The site on 6,7-dimethyl-8-ribityllumazine synthase from the Stenosarchaea group posed a mixed chemical problem: an exposed strand edge and a hydrophobic helix face, bordered by glutamates. A binder had to pair with backbone and cover nonpolar surface while accommodating that negative charge. All structures, and all verdicts on whether an edit strengthened, weakened or preserved binding, came from computation rather than measurement.

Target sequence: MNIAVVRAEFNQQYTDEMLEAAQNKIEEAEAELRETVEVPGVHEIPLAAARLLRREDIDGVVALGAVIEGATDHDQVIAQNVSKQLIELSCEEEKPVGYGVIGPGVSWAQVEQRTEQYAEEAVEAVVDMS

Starting 90-residue minibinder: MRRRVRLLETRPAELDGIEYEVDFYENRRGNFFVALNGSDGFVFLVRFNPEDGKPKPLFASEKDHSIRFEFAKRNFPAFRRRRRRRRRRR

This is the structural model for those sequences.
Amino acid sequence: MNIAVVRAEFNQQYTDEMLEAAQNKIEEAEAELRETVEVPGVHEIPLAAARLLRREDIDGVVALGAVIEGATDHDQVIAQNVSKQLIELSCEEEKPVGYGVIGPGVSWAQVEQRTEQYAEEAVEAVVDMS
Amino acid sequence: MRRRVRLLETRPAELDGIEYEVDFYENRRGNFFVALNGSDGFVFLVRFNPEDGKPKPLFASEKDHSIRFEFAKRNFPAFRRRRRRRRRRR
């Protein structure tokens, strides 16, 4: 099973931990990390994911990012749009997507305690949905 | 310029005090989808293939959660209405 990862650089202290956890979980599941794509922020994830999902050599995509409590209502709308765009891509390509984007509505304390879990569960979701 | 997936309907719903926006899609292959968009940030997508009858998750923010999977299945009218006619079950 060939997995690609799209990782947002915004809040990189958390998304670096998420990327490492995702890499370890993919190896543990005996899947192949075919490609990792880095994007500046979460709103750039859907374009990168679309390119990856349309490739015949990619079976599923894991999206990693963080939108943390204390952000404006505008940031919350951006996060909702990202998930809807990824859902539509999953419908279109009929390939699994693991949504490891933290937030909105998650406190900084919750992020620090659950960073690895969010990434691991997104990978496990893709593996289980394949 | 036409999309390969079509949004058929959006409905509000509620489960255990959490509000959901429930979206129904059809793609060009004839498969249907129910997306749960929770007010708490939970997102989940199930594909319904009318031929094989087995719902399949395709998008999740967490490991598959059986309560929300059943909730998605109940919100798919064709799935809920399309009980097999008895002649086929025999």
């Amino acid at each position: 099973m060939n997995i690609a990862v799209v990782r947002a650089e915004f809040n990189q202290q958390y998304t670096d931990e998420m990327l490492e956890a995702a890499q370890n979980k993919i190896e543990e599941a005996e899947a192949e990390l075919r490609e990792t794509v880095e994007v500046p922020g979460v709103h750039e994830i859907p374009l990168a994911a679309a390119r990856l999902l349309r490739r015949e050599d990619i079976d599923g995509v894991v999206a990693l990012g963080a939108v943390i409590e204390g952000a404006t209502d505008h940031d919350q709308v951006i996060a909702q749009n990202v998930s809807k765009q990824l859902i539509e891509l999953s419908c279109e390509e009929e390939k699994p997507v693991g949504y490891g984007v933290i937030g909105p509505g998650v406190s900084w304390a919750q992020v620090e305690q659950r960073t690895e879990q969010y990434a691991e569960e997104a990978v496990e979701a893709v593996v289980d949905m394949s | 310029m036409r999309r390969r997936v079509r949004l058929l309907e959006t409905r509000p719903a509620e489960l255990d005090g959490i509000e959901y926006e429930v979206d129904f899609y059809e793609n060009r292959r004839g498969n249907f989808f129910v997306a749960l968009n929770g007010s708490d940030g939970f997102v989940f997508l199930v594909r319904f293939n009318p031929e094989d009858g087995k719902p399949k998750p395709l998008f999740a923010s967490e490991k598959d959660h059986s309560i929300r999977f059943e909730f998605a299945k109940r919100n798919f009218p064709a799935f809920r209405r399309r009980r097999r006619r008895r002649r086929r079950r025999r």

In the starting model, the binder's fifth strand paired with target Val97 and Tyr99, and its sheet covered target Ile87 and Cys91. Binder residues named here are all numbered below 70, and target residues above 80. Each variant was built on and compared with the reference, the best design so far.

R47W + L58F changed binder Arg47, which formed a salt bridge with target Glu94, and Leu58, which touched Glu94 and Pro96 and hydrogen-bonded through its backbone to Ser90 and Val97. The variant was predicted to bind much more weakly. Both new rings reached Glu94, but the salt bridge and those backbone bonds disappeared. Lost charge pairing and added bulk could each have contributed.

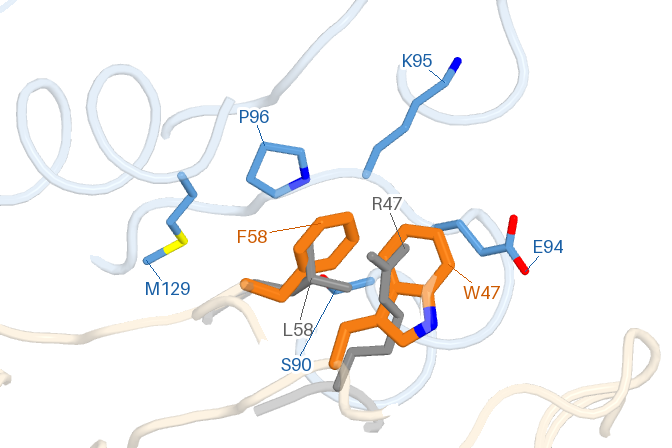
R47W + L58F near target Ser90, Glu94, Lys95, Pro96 and Met129, with old side chains gray, new ones orange and target residues blue. Here and below, any dashes link polar atoms that lie close in one sampled model; the text counts only contacts that most of the models share.

N27A + S61L replaced Asn27, hydrogen-bonded to target Glu94 and the Cys91 backbone, and Ser61, which rested against Tyr99. The modelled interaction became far weaker, and the binder could not be placed reliably. Alanine cannot make asparagine's side-chain bonds and leucine may have been too large, but the effects were not separated.

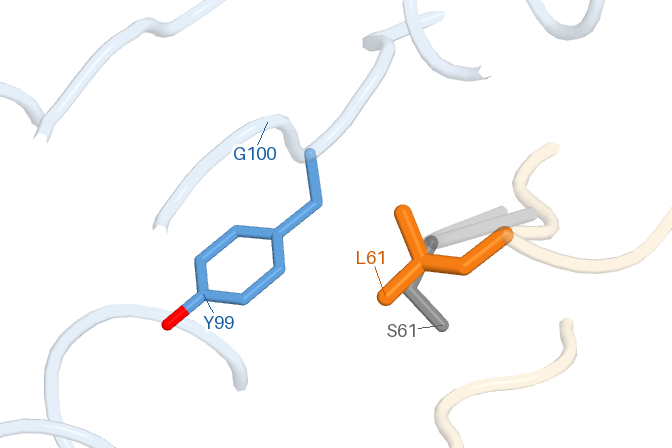
S61L beside target Tyr99 and Gly100.

E62T removed a binder carboxylate that lay close to the like charge of target Glu121. This variant was expected to be a weaker binder. Thr62 only grazed Glu121, and contacts with Glu92 and Glu94 were lost elsewhere. Any relief of repulsion apparently failed to compensate.

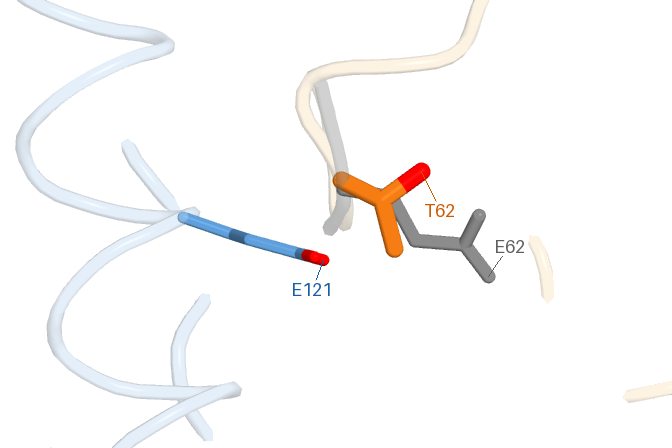
E62T near target Glu121.

E62A reduced the same glutamate beside Glu121 to a methyl group. Predicted binding was again weaker. Ala62 hardly reached Glu121, and binder Ala60 lost touch with Met129, suggesting that the edit shifted the neighbouring strand.

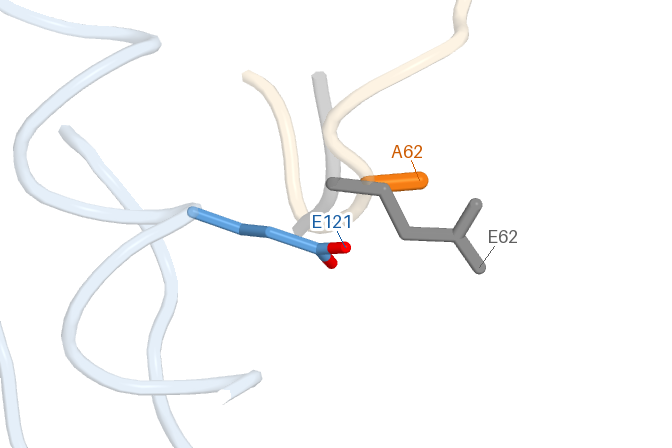
E62A near target Glu121.

F69L altered a residue in the binder's helix that had no consistent target contact. The modelled interaction was essentially unchanged, and the edit was not kept. Leu69 also stayed clear of the target, which probably explains the tolerance.

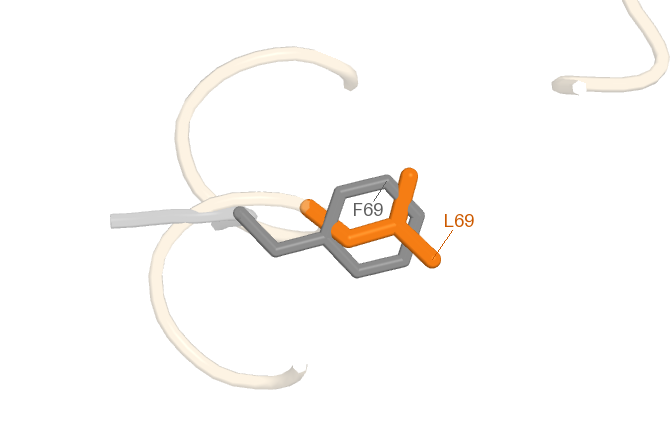
F69L, with no target residue close enough to draw.

K63I replaced a lysine that lay against target Glu121 and Glu124 and formed a salt bridge with the latter. The result was expected to be a much weaker binder. Ile63 touched both glutamates but could not pair with their charge, and Ala60 lost its backbone bond to Val97. A long, positive side chain probably suited this acidic helix better.

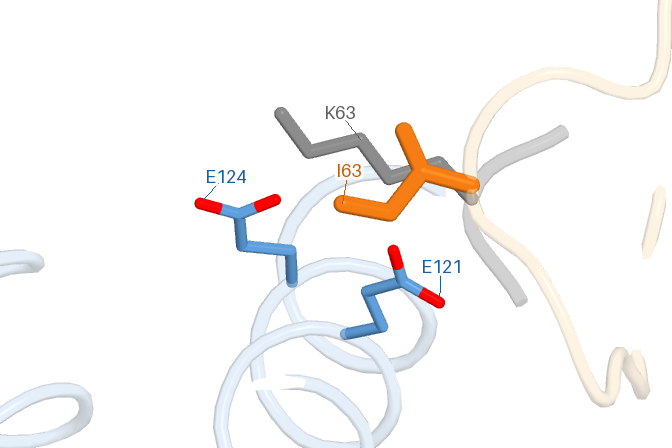
K63I against target Glu121 and Glu124.

R29E + E62M changed Arg29, which bonded to the target's Glu92 backbone and formed a salt bridge with Glu94, together with Glu62 beside Glu121. Predicted binding weakened sharply, leaving no dependable docked arrangement. Placing a negative charge among glutamates was a plausible cause, although Met62 may have shared responsibility.

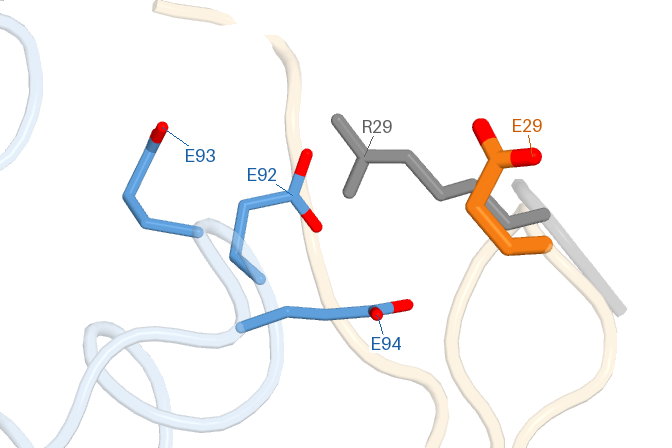
R29E near target Glu92, Glu93 and Glu94.

R68Q neutralised an arginine in the binder's helix that made no lasting target contact. The variant was predicted to bind more tightly and became the reference. Gln68 made no lasting contact either, but Arg47 gained packing against Glu94, and Leu58 against Lys95. The benefit seemed indirect, and the contacts did not reveal its origin.

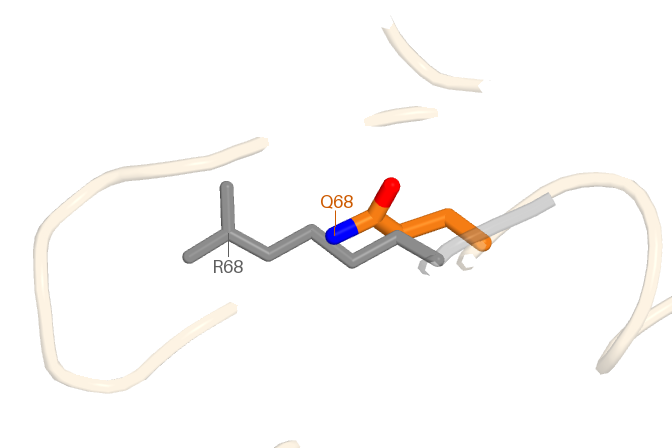
R68Q, with no target residue within drawing range.

E62T was then applied to this reference, where Glu62 still sat near Glu121. The modelled interaction got weaker. Thr62 brushed Glu121 and Ala125, while binder Val43 gained Ile87 and Phe33 lost Glu94. As before, threonine seemed to offer little local contact in exchange.

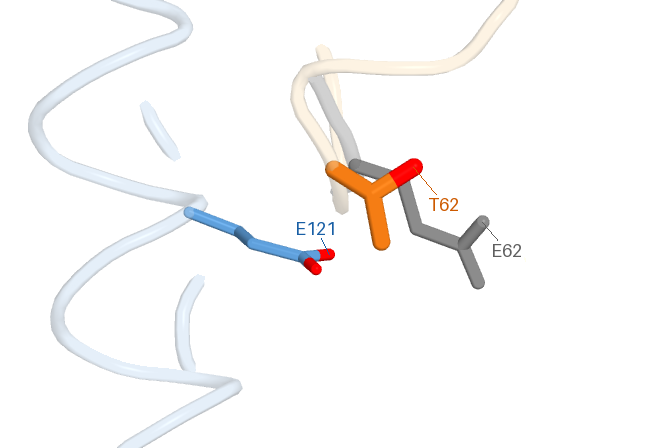
E62T in the Gln68 background, near target Glu121.

A60E edited the alanine whose backbone paired with target Val97 and Tyr99 and which also touched Met129. The variant was predicted to bind far more weakly, with no trustworthy placement on the target. A larger, charged side chain probably fitted poorly beside Met129 and the acidic Asp128, disrupting the strand pairing.

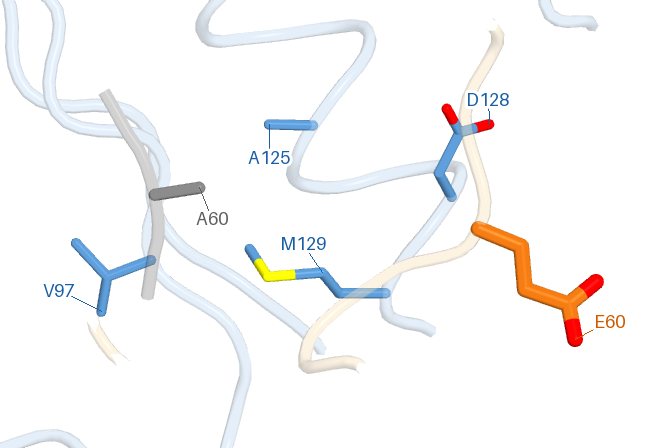
A60E laid onto the earlier design's pose, near target Val97, Ala125, Asp128 and Met129.

R47T shortened the arginine that both lay against Glu94 and paired with its charge. A much weaker binder was expected. Thr47 had no consistent target contact, and Leu58 lost its bond to Ser90. Together with the tryptophan variant, this suggested that the position needed both reach and positive charge.

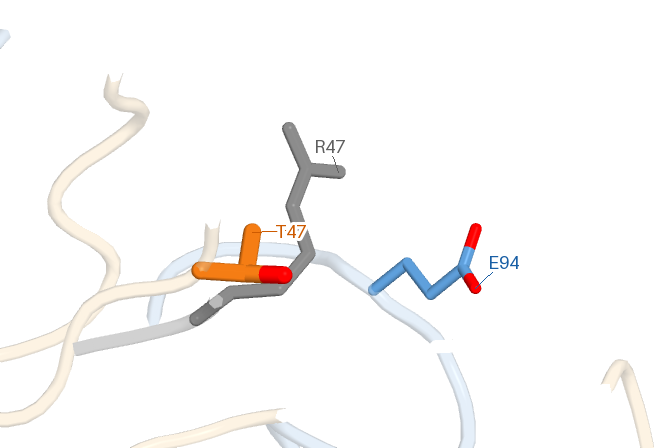
R47T near target Glu94.

V5I + K63N changed Val5, which touched Glu88, Cys91 and Glu92, and Lys63, which had a backbone bond to Glu121 and a salt bridge with Glu124. The modelled interaction weakened greatly. Ile5 kept valine's partners, whereas Asn63 merely touched Glu121. Losing the lysine was the likelier cause, given K63I, though V5I was not tested alone.

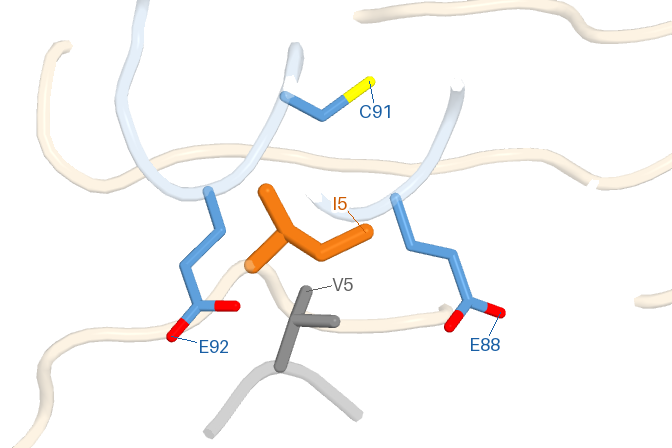
V5I against target Glu88, Cys91 and Glu92.

L58F + E62D altered Leu58, which touched Glu94, Lys95 and Pro96 and bonded to Ser90 and Val97, and Glu62 near Glu121. The pair was predicted to bind much more weakly. Phe58 kept the Val97 bond but lost Ser90 and Pro96, while Asp62 preserved the like-charge pairing. Both variants carrying Phe58 lost the Ser90 bond, hinting at a poor fit for the ring, although neither isolated it.

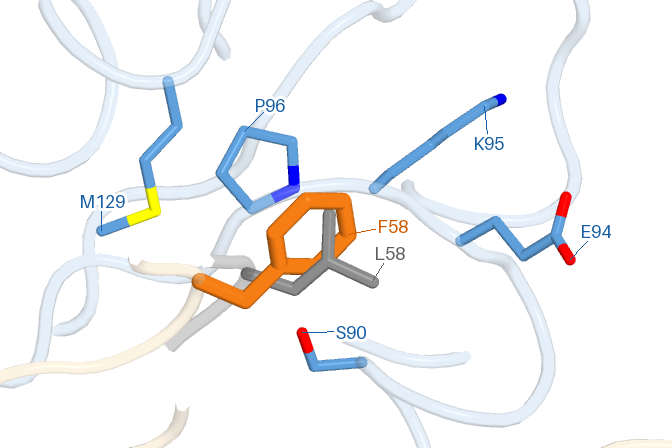
L58F near target Ser90, Glu94, Lys95, Pro96 and Met129.

P50K + H65Y replaced two binder loop residues, neither in regular contact with the target. This variant was expected to be a stronger binder and took over as the reference. Tyr65 now lay against Met129, Lys63 gained packing against Glu121, and Lys50 stayed out of contact. An aromatic ring on methionine was a plausible source of the gain, but the credit belonged to the pair.

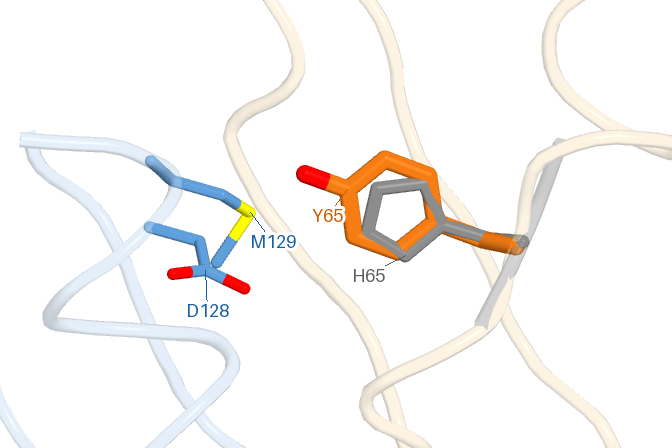
H65Y beside target Asp128 and Met129.

P57A removed the proline ring that rested on target Met129. Predicted binding became far weaker. Ala57 scarcely touched Met129, Arg47 lost its salt bridge, and Leu58 lost its Ser90 bond and Glu94 contact. Proline probably both supplied nonpolar surface and held the strand in shape.

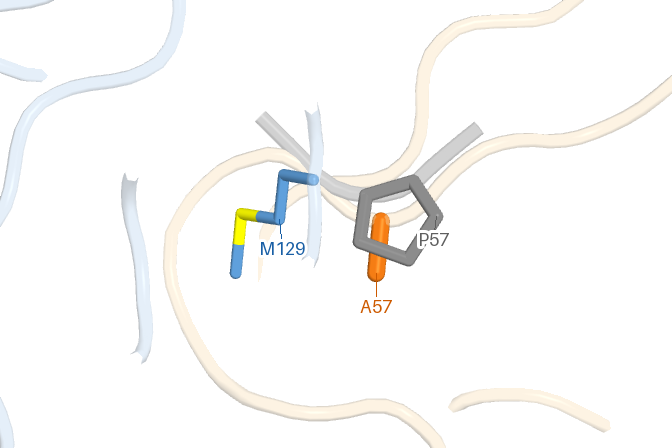
P57A beside target Met129.

N31R exchanged an asparagine hydrogen-bonded to Glu94 for a positive residue. The modelled interaction got much weaker. Arg31 did form a salt bridge with Glu94, but Phe33 lost that residue and Ala60 lost its backbone bond to Val97. With Arg29 and Arg47 already there, another long cation may have crowded the site.

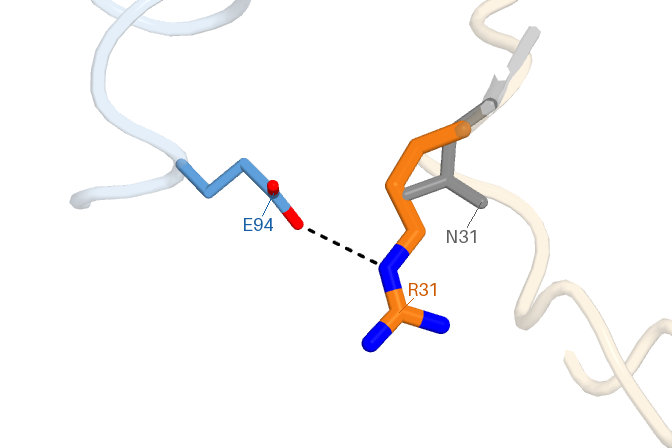
N31R beside target Glu94.

F59L trimmed the phenylalanine that sat among target Leu86, Ile87, Val97 and Tyr99. The variant was predicted to bind about as tightly as the reference and was not retained. Leu59 gave up Tyr99, gained Ser90 and kept the other partners, so hydrophobic filling apparently mattered more than aromaticity.

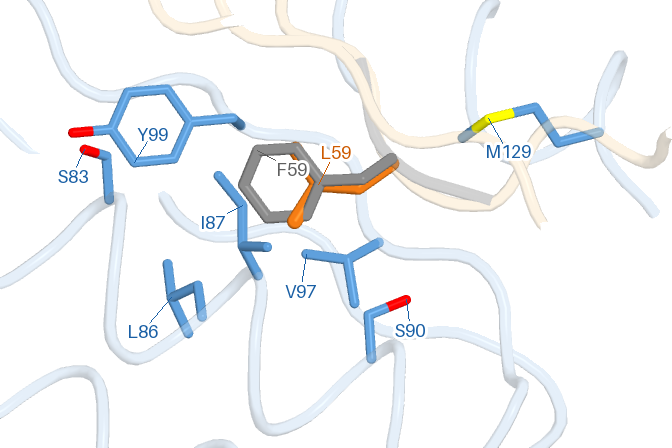
F59L among target Ser83, Leu86, Ile87, Ser90, Val97, Tyr99 and Met129.

E62T was tried on the reference carrying Lys50 and Tyr65, with Glu62 still close to Glu121. Here the modelled interaction held about level, and the edit was not adopted. Thr62 made fuller contact with Glu121, while Lys63 traded Glu121 for Asp128. The cost of this edit appeared to depend on its surroundings, possibly the altered loop.

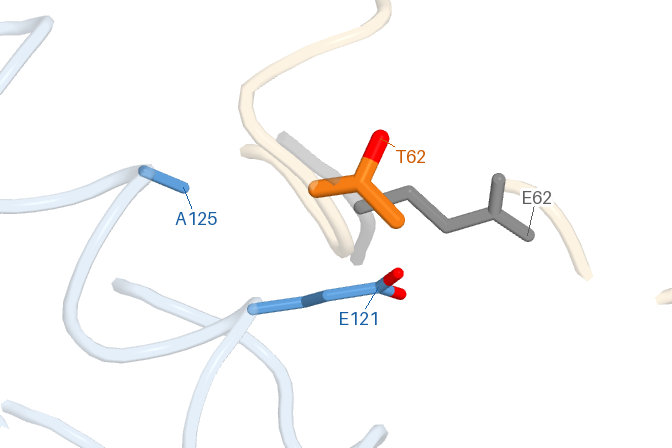
E62T in the Tyr65 background, near target Glu121 and Ala125.

R6E + E62T combined that edit beside Glu121 with a charge reversal at Arg6, which had no stable target contact. Expected binding stayed about the same, so the reference stood. Glu6 remained out of contact and Thr62 again lay against Glu121, suggesting that the charge at position 6 mattered little.

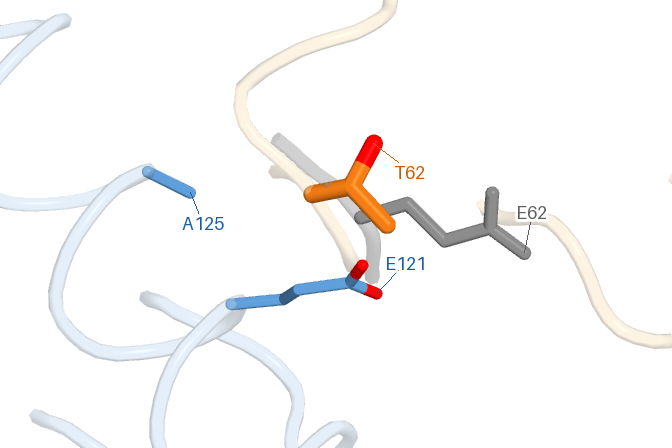
E62T from the R6E + E62T variant, near target Glu121 and Ala125.

The best design overall carried P50K + H65Y + R68Q. It had a confidently modelled interface and was predicted to bind far more tightly than the starting design.

Final sequence: MRRRVRLLETRPAELDGIEYEVDFYENRRGNFFVALNGSDGFVFLVRFNKEDGKPKPLFASEKDYSIQFEFAKRNFPAFRRRRRRRRRRR

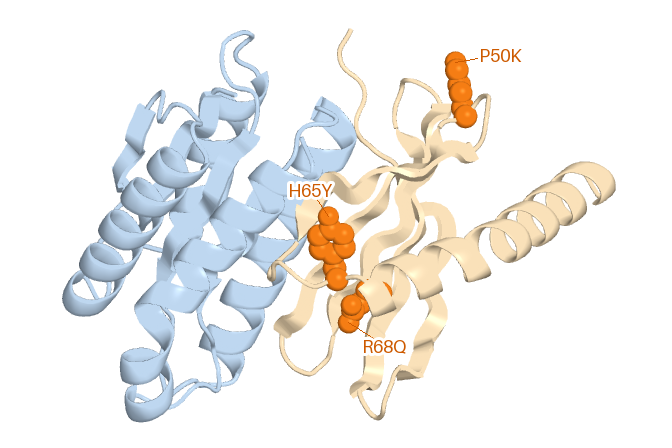
The whole final complex, with the target pale blue, the binder pale orange and side chains that differ from the start as orange spheres.

The predictions favored a binder that preserved backbone pairing with target Val97 and Tyr99, using proline at 57, leucine at 58 and a small alanine at 60. Position 59 accepted either phenylalanine or leucine against Leu86, Ile87 and Val97. Binder Val5, Tyr25, Phe33 and Leu45 covered the helix face around Ile87 and Cys91, though none was edited alone.

Around target Glu94, the favored arrangement was Arg29 and Arg47 for charge pairing, with the shorter Asn27 and Asn31 for hydrogen bonds. Lysine was preferred at 63, facing Glu121 and Glu124. Both predicted gains came from positions initially out of contact: Gln68, and Lys50 with Tyr65, whose ring reached Met129.

The models argued against extra bulk or negative charge along the paired strand, removing the positive residues facing the glutamates, and adding another arginine at 31. Replacing Glu62 never improved predicted binding, despite its like-charged neighbour, so an apparent repulsion was not by itself a reason to edit.